# Shaping a nanobody against a Marinobacterium anti-anti-sigma factor

A lone tryptophan, the only one in the chain, sits on a helix of our target, an anti-anti-sigma factor from Marinobacterium. Around it, helices and loops form a leucine-rich surface dotted with glutamines and an arginine. The binder is a 113-residue nanobody. All structures and binding outcomes here are computed predictions, not measurements.

Target sequence, possibly one domain of the protein: MGLEIKQDNTTAFVGVQDEMTIYTVALHWDQLSPLLAQVKAMELDLSAVTEIDSAGVQLLLALKQESTRLHNRFELCRPNDGVVELLQLLRLEQALPVAAGVSGQEAVCNG

Starting nanobody: DVQLVESGGGLVQPGGSLRLSCAASESIESIILLAWYRQGPGEQRELVAVISSLGNSVYADSVKGRFTISRDNAKNMVYLLMSNLRPEDTAVYYCNRDWFGPWGQGTQVTVSS

Predicted complex (target, then binder):
Amino acid sequence: MGLEIKQDNTTAFVGVQDEMTIYTVALHWDQLSPLLAQVKAMELDLSAVTEIDSAGVQLLLALKQESTRLHNRFELCRPNDGVVELLQLLRLEQALPVAAGVSGQEAVCNG
Amino acid sequence: DVQLVESGGGLVQPGGSLRLSCAASESIESIILLAWYRQGPGEQRELVAVISSLGNSVYADSVKGRFTISRDNAKNMVYLLMSNLRPEDTAVYYCNRDWFGPWGQGTQVTVSS
């Protein structure tokens, strides 16, 4: 399993340590979707993703859509160059925005 | 609750072409990603091609240069144009908006001499 998962009472902090591809997304979904029901927020760190394809992007959209349905906060954090490039090719930067910092307070992902 | 129904499959010779169609029960204009998947005999389902709401597309390596995904928002249709077909393209093809959906019945493509 290539996910690093930490959580408190309200937030799941997930780091992806393997690929996000057609071969892995079903396993990632099976691990992450029940967690969305247990928390109020998920913060997904994409800095260590080793490879991503279009199925990986579909997983991100599915997680965001499910988080919206559950009224949960969902944040994408620190996407590496491979993730950024694919989102740009699909022109999905607006649909899958990277978490932005808040002025004067430490925000998760962006301080 | 968008329903997606696949059609256009058939028997084709190697090197041939087919166009698959996916009819949506309601507007697809707001659907961010639409994709074609396939499942060959005894194989796991795999992603073939994906198209964004802006018309940008990405393909699995095995089909790059041979397949073209497109969407027609006015007709609520998604298409997969397959050319230079090979026996390993034999599969049931599915159209879906996400990986975990409910899956439709798919459309069979068989490539054999």

Numbering runs sequentially along each chain, without an antibody numbering scheme. Each design makes one swap in the baseline, the best nanobody so far. The first baseline is the starting sequence, which cannot be placed reliably on the target.

## 1. L54S

The prediction is that L54S, in CDR2, leaves binding about unchanged. Serine replaces a greasy side chain with a small polar one, but neither version settles into a trustworthy pose, so there are no contacts to compare. The baseline keeps L54.

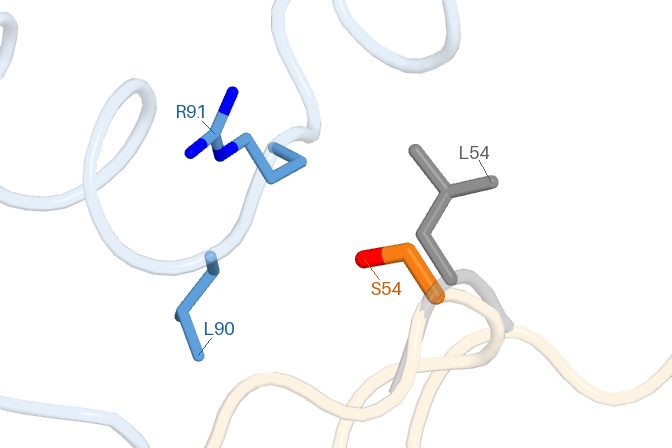
L54S near target L90 and R91, with the old side chain gray, the new one orange and target residues blue. Throughout, dashed lines are the polar contacts of just the one model drawn; the text goes by what most predictions agree on, which may be fewer bonds.

## 2. V58G

Next is V58G, also in CDR2. Predicted affinity worsens. With the pose still uncertain, contacts cannot tell us why. Glycine frees the backbone, which might loosen this stretch of the nanobody. V58 stays.

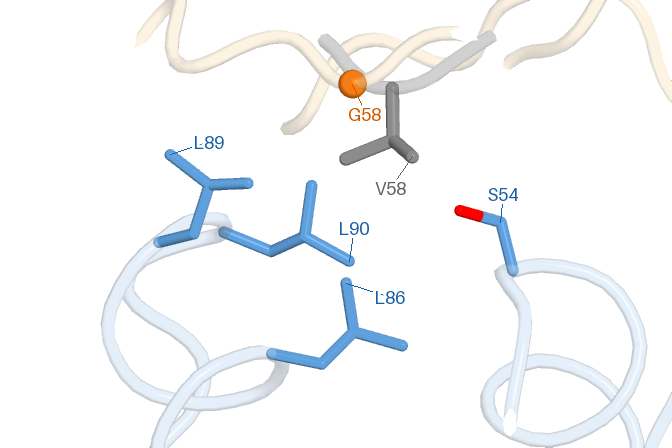
V58G with target S54, L86, L89 and L90.

## 3. L54E

The L54E variant's modelled affinity is higher than the baseline's. A credible pose now appears, with the new glutamate just brushing target R91. Since neutral serine did not help here, attraction between opposite charges is a plausible cause, although the contact is too light to call a salt bridge. L54E enters the baseline.

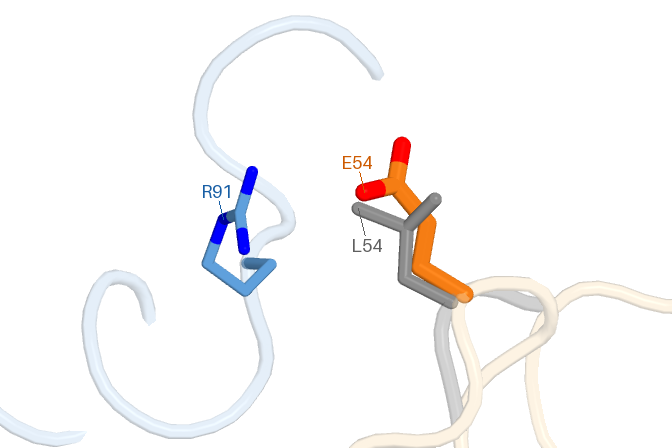
L54E with target R91.

## 4. D98H

The D98H variant, in CDR3, is expected to bind on par with the baseline. Aspartate rests against target Q58, whereas histidine only grazes it. Elsewhere, the binder's framework Y37 gains contact with target I22, while its F100 loses target W29, the tryptophan. These shifts may cancel, and D98 stays.

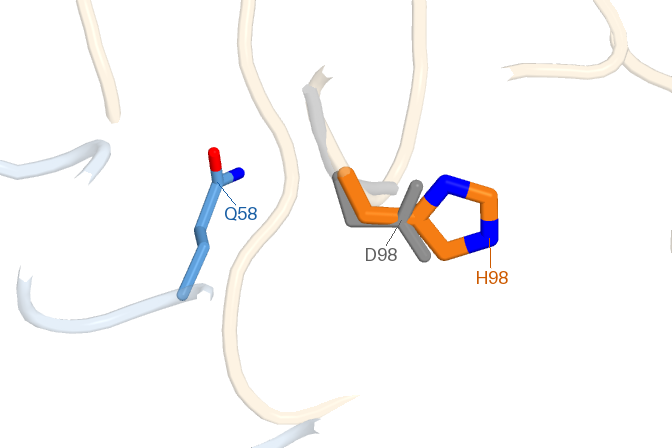
D98H with target Q58.

## 5. F100I

The forecast is that F100I, in CDR3, leaves binding much as it is. Phenylalanine spreads across target V25, A26, W29, L59 and A62, a nonpolar patch well suited to an aromatic ring. Isoleucine keeps only W29. Binder Y37 picks up target I22, but binder S52 loses its hydrogen bond to the backbone of target L90. The contacts do not explain why so much loss is tolerated. F100 stays.

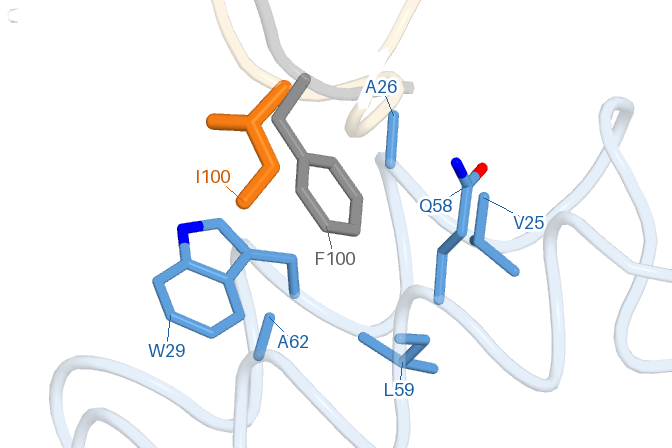
F100I with target V25, A26, W29, Q58, L59 and A62.

## 6. W99I

Now comes W99I, in CDR3. Computed affinity improves. Tryptophan lies against target I22 and V25 and makes a backbone hydrogen bond to target Q58. Isoleucine gives up I22 and that bond, instead fitting against V25, A55 and Q58. Binder Y37 takes over I22, and binder N96 hydrogen-bonds to Q58. A more compact hydrophobic residue seems to let its neighbors settle closer. W99I is carried forward.

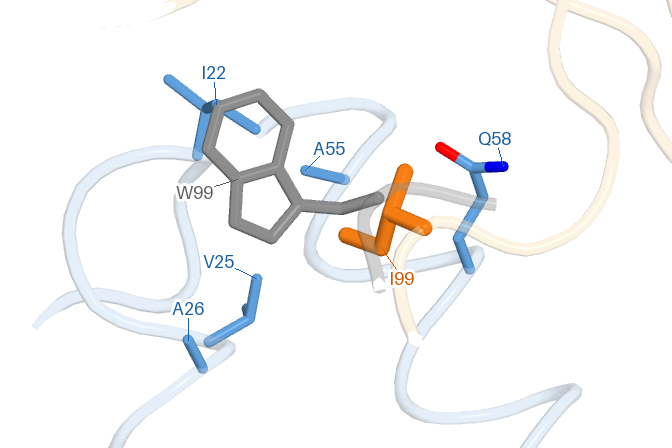
W99I with target I22, V25, A26, A55 and Q58.

## 7. V58I

The V58I variant's predicted affinity is about the same as the baseline's. Valine touches target L86 and L90, and the slightly longer isoleucine touches L89 and L90. Exchanging one leucine partner for another apparently adds little, so V58 stays.

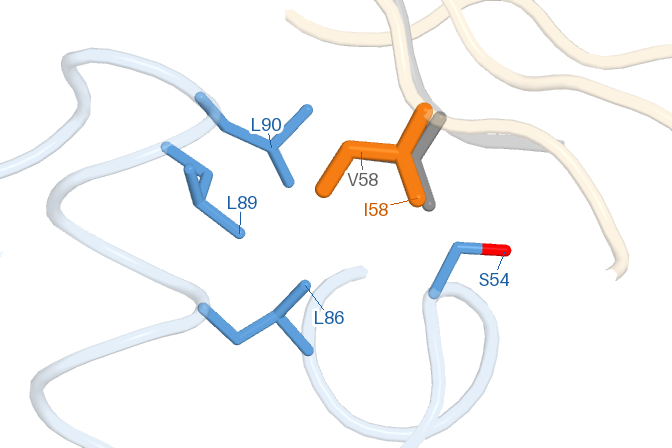
V58I with target S54, L86, L89 and L90.

## 8. S52L

The S52L variant, in CDR2, is expected to bind far more weakly than the baseline. Serine nestles against target L90 and hydrogen-bonds to its backbone. With leucine, no reliable pose remains. A hydrophobic residue might look attractive beside a leucine, but this one cannot form a side-chain hydrogen bond and is probably too large. S52 stays.

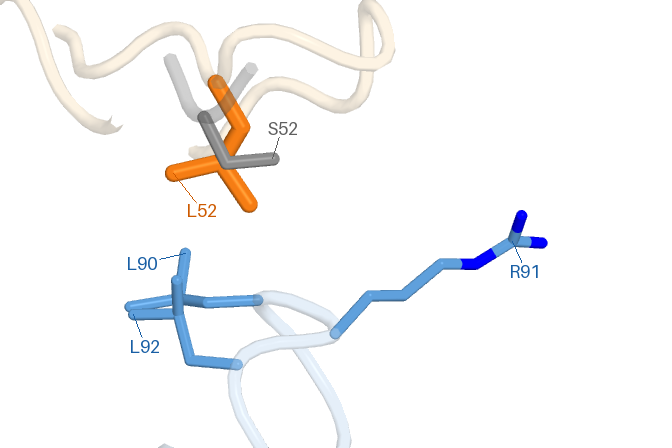
S52L with target L90, R91 and L92.

## 9. I32V

The prediction is that I32V, in CDR1, makes little difference to binding. Both side chains contact target L61 and L92. Valine is one carbon smaller but still branched and nonpolar, which seems enough for these leucines. The baseline keeps I32.

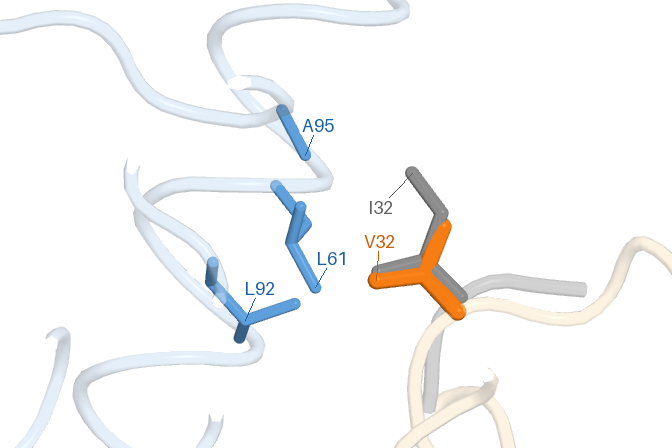
I32V with target L61, L92 and A95.

## 10. N96R

Next is N96R, at the base of CDR3. Modelled affinity holds roughly steady. Asparagine's hydrogen bond to target Q58 gives way to a backbone hydrogen bond with the same residue. Binder L33 gains contact with Q58, and binder R97 bonds to target Q65. In exchange, binder S52, V58 and I99 lose packing against target L90, L86 and Q58, respectively. This looks like an even trade, and N96 stays.

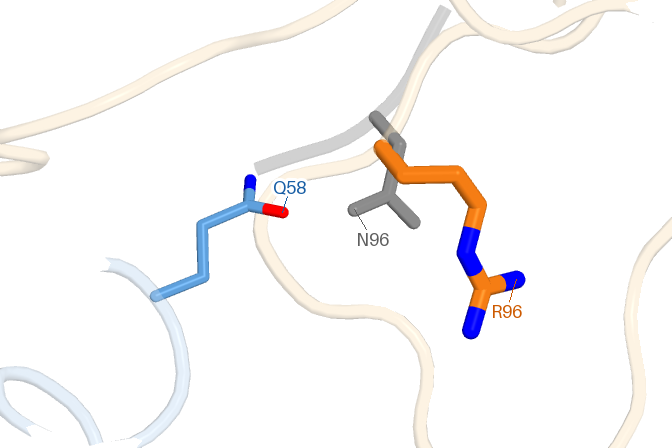
N96R with target Q58.

## 11. N56G

The N56G variant, in CDR2, has higher predicted affinity than the baseline. Asparagine presses on target L90 and R91, while glycine only skims L89, L90 and R91.

The gains lie elsewhere. Binder S52 reaches target L92, binder E54 makes a backbone hydrogen bond to target R91, and binder L33 meets target Q58, although binder N96 loses its bond to Q58. Removing the side chain may let CDR2 sit closer, or allow a turn that other residues resist. N56G joins the baseline.

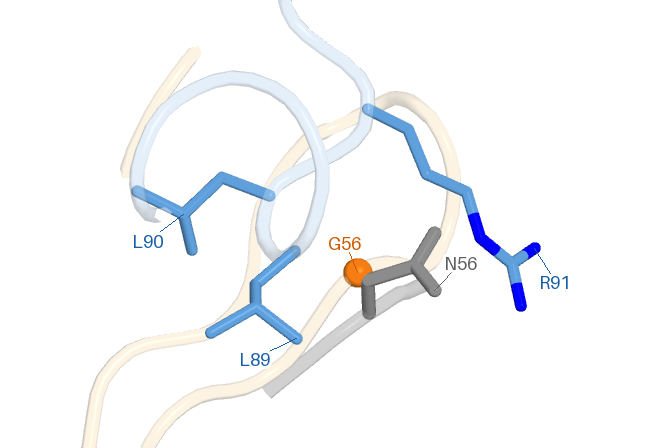
N56G with target L89, L90 and R91.

## 12. S52L

The S52L variant, now made alongside G56, is expected to bind far more weakly than the baseline. Serine here contacts target L90 and L92 and still bonds to the L90 backbone. Leucine again leaves the complex without a dependable pose, suggesting that the nearby glycine opens no room for it. S52 stays.

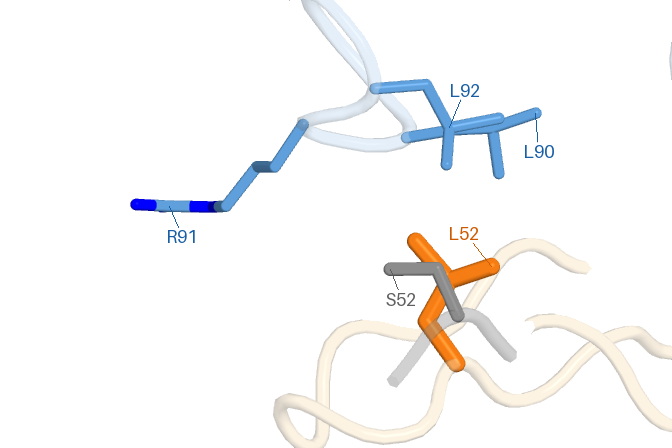
S52L with target L90, R91 and L92.

## 13. V58D

The forecast is that V58D leaves binding about level. Valine now lies against target L86, L89 and L90. Aspartate retains only L89, and binder L33 loses target L90. Charge beside leucines is usually costly, so perhaps this position is exposed enough for water to reach it. The baseline keeps V58.

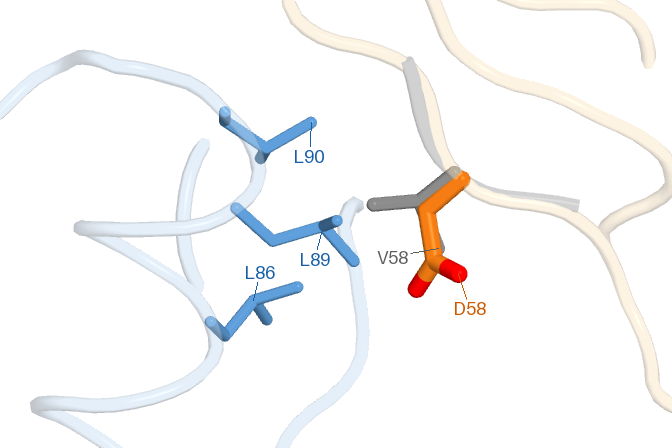
V58D with target L86, L89 and L90.

## 14. S52N

Now comes S52N. Predicted affinity worsens sharply. Asparagine preserves serine's hydrogen bond to the target L90 backbone and its packing on that residue, but loses target L92. Binder E54 loses both its packing and its backbone bond with target R91, and binder L33 leaves target Q58. The hydrogen bond alone is thus not enough, and the extra bulk probably displaces the loop. S52 stays.

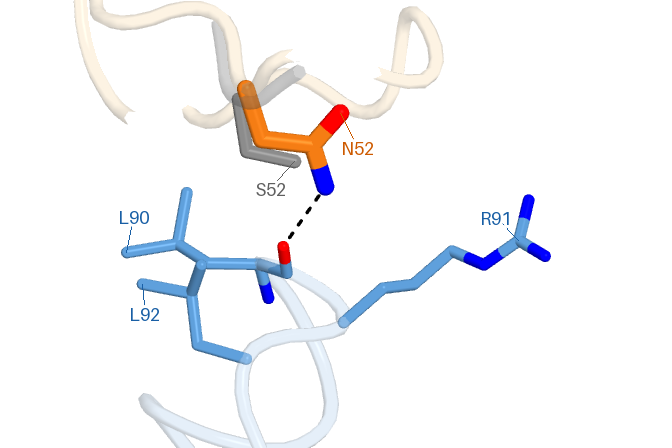
S52N with target L90, R91 and L92.

## 15. S52K

The S52K variant's computed affinity is far lower than the baseline's. Serine's close fit against target L90 and L92 gives way to no credible pose at all. Lysine is long and brings positive charge near target R91. Still, size is the simplest inference, since it is what leucine, asparagine and lysine have in common. S52 stays.

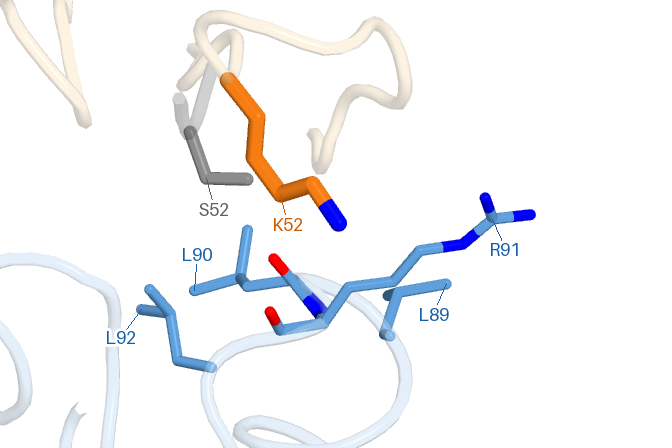
S52K with target L89, L90, R91 and L92.

## 16. L33S

The L33S variant, in CDR1, is expected to bind more strongly than the baseline. Leucine contacts target V57, Q58, L61, L90 and L92. Serine exchanges all that packing for a hydrogen bond to Q58, whose amide suits a hydroxyl partner.

Binder V50, D98 and I99 gain contact with target L90, Q58 and I22, respectively. Meanwhile, binder E54 loses its backbone bond to target R91, and I99 leaves target A55. Leucine may have been propping the surfaces apart despite its broad contact. L33S is carried forward.

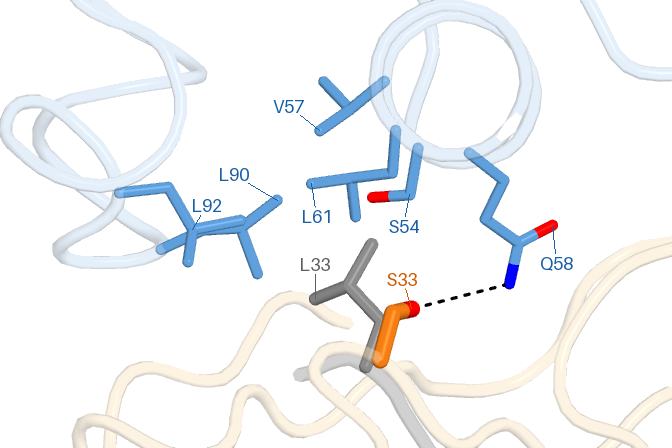
L33S with target S54, V57, Q58, L61, L90 and L92.

## 17. G56Y

The prediction is that G56Y weakens binding greatly. Where glycine lightly touches target L89, L90 and R91, tyrosine packs against L90 and R91 and hydrogen-bonds to R91. Binder D98, however, loses target Q58. The added contacts probably come at the price of crowding or strain in CDR2. G56 stays.

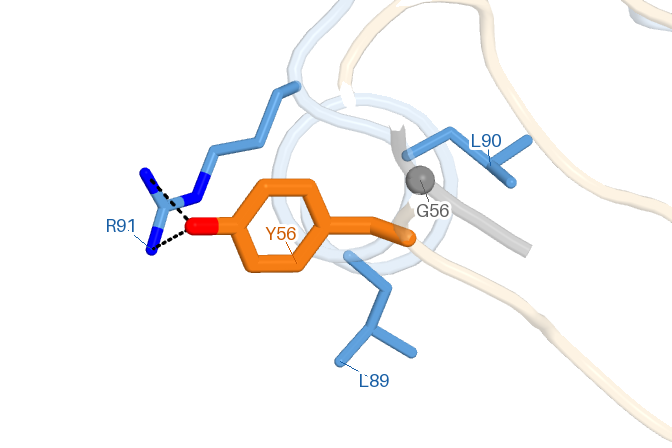
G56Y with target L89, L90 and R91.

## 18. F100M

Next is F100M. Modelled affinity falls steeply. Of phenylalanine's target partners, V25, A26, W29, L59 and A62, methionine keeps only W29, and binder D98 loses target Q58. A flexible chain may fill this patch poorly. Yet isoleucine shed the same partners on an earlier baseline with little predicted cost, so lost packing cannot be the whole explanation. F100 stays.

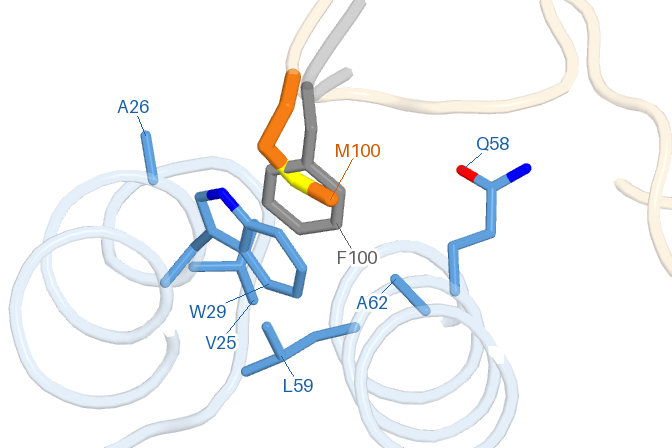
F100M with target V25, A26, W29, Q58, L59 and A62.

## 19. G56A

The G56A variant's predicted affinity is far lower than the baseline's. Alanine turns glycine's light touch into firmer contact with target L90 and R91. Binder S52 gains packing on L90, while binder D98 again loses target Q58. Even a methyl group is disfavored, which, together with asparagine and tyrosine, suggests a need for glycine's backbone freedom or minimal size. G56 stays.

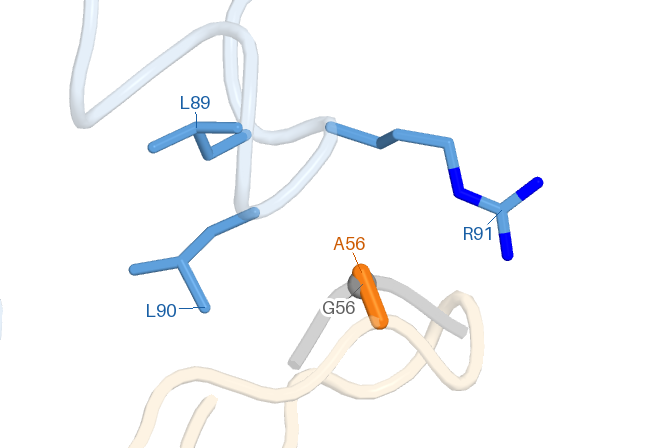
G56A with target L89, L90 and R91.

## What this target wants from a binder

The best nanobody overall is design 16, combining L33S, L54E, N56G and W99I. It has a confidently modelled interface and is predicted to bind far better than the starting sequence.

Final nanobody: DVQLVESGGGLVQPGGSLRLSCAASESIESIISLAWYRQGPGEQRELVAVISSEGGSVYADSVKGRFTISRDNAKNMVYLLMSNLRPEDTAVYYCNRDIFGPWGQGTQVTVSS

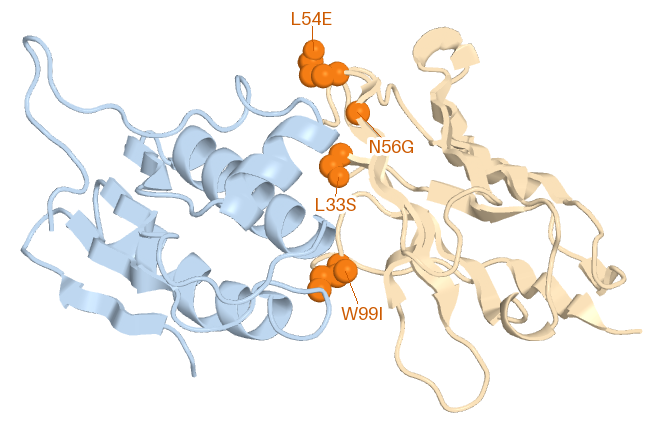
The final complex, with the target pale blue, the binder pale orange and side chains that differ from the start shown as orange spheres.

Against the target's L90–L92 stretch, the predictions favor a compact CDR2. They keep serine at 52 to bond with the L90 backbone, glutamate at 54 beside R91, and glycine at 56.

Around target Q58, they favor polar partners. Binder S33, framework Y37 and the R97 backbone all hydrogen-bond to it, D98 rests against it, and R97 also bonds to target Q65.

Nonpolar packing surrounds this polar center. The predictions favor isoleucine over tryptophan at binder position 99, against target I22 and V25, and retain F100 on the W29 patch. Binder position 32 accepts isoleucine or valine against target L61 and L92, while position 58 tolerates valine, isoleucine or aspartate. Binder Q44, L47 and V50 extend the interface over target Y23, S54 and L90, though their importance is untested.

The swaps to avoid, on these predictions, are larger residues at binder position 52, side chains at 56, methionine at 100 and, on weaker structural evidence, glycine at 58. At 33, 56 and 99, the favored residue is smaller than the original, apparently because it lets its neighbors fit.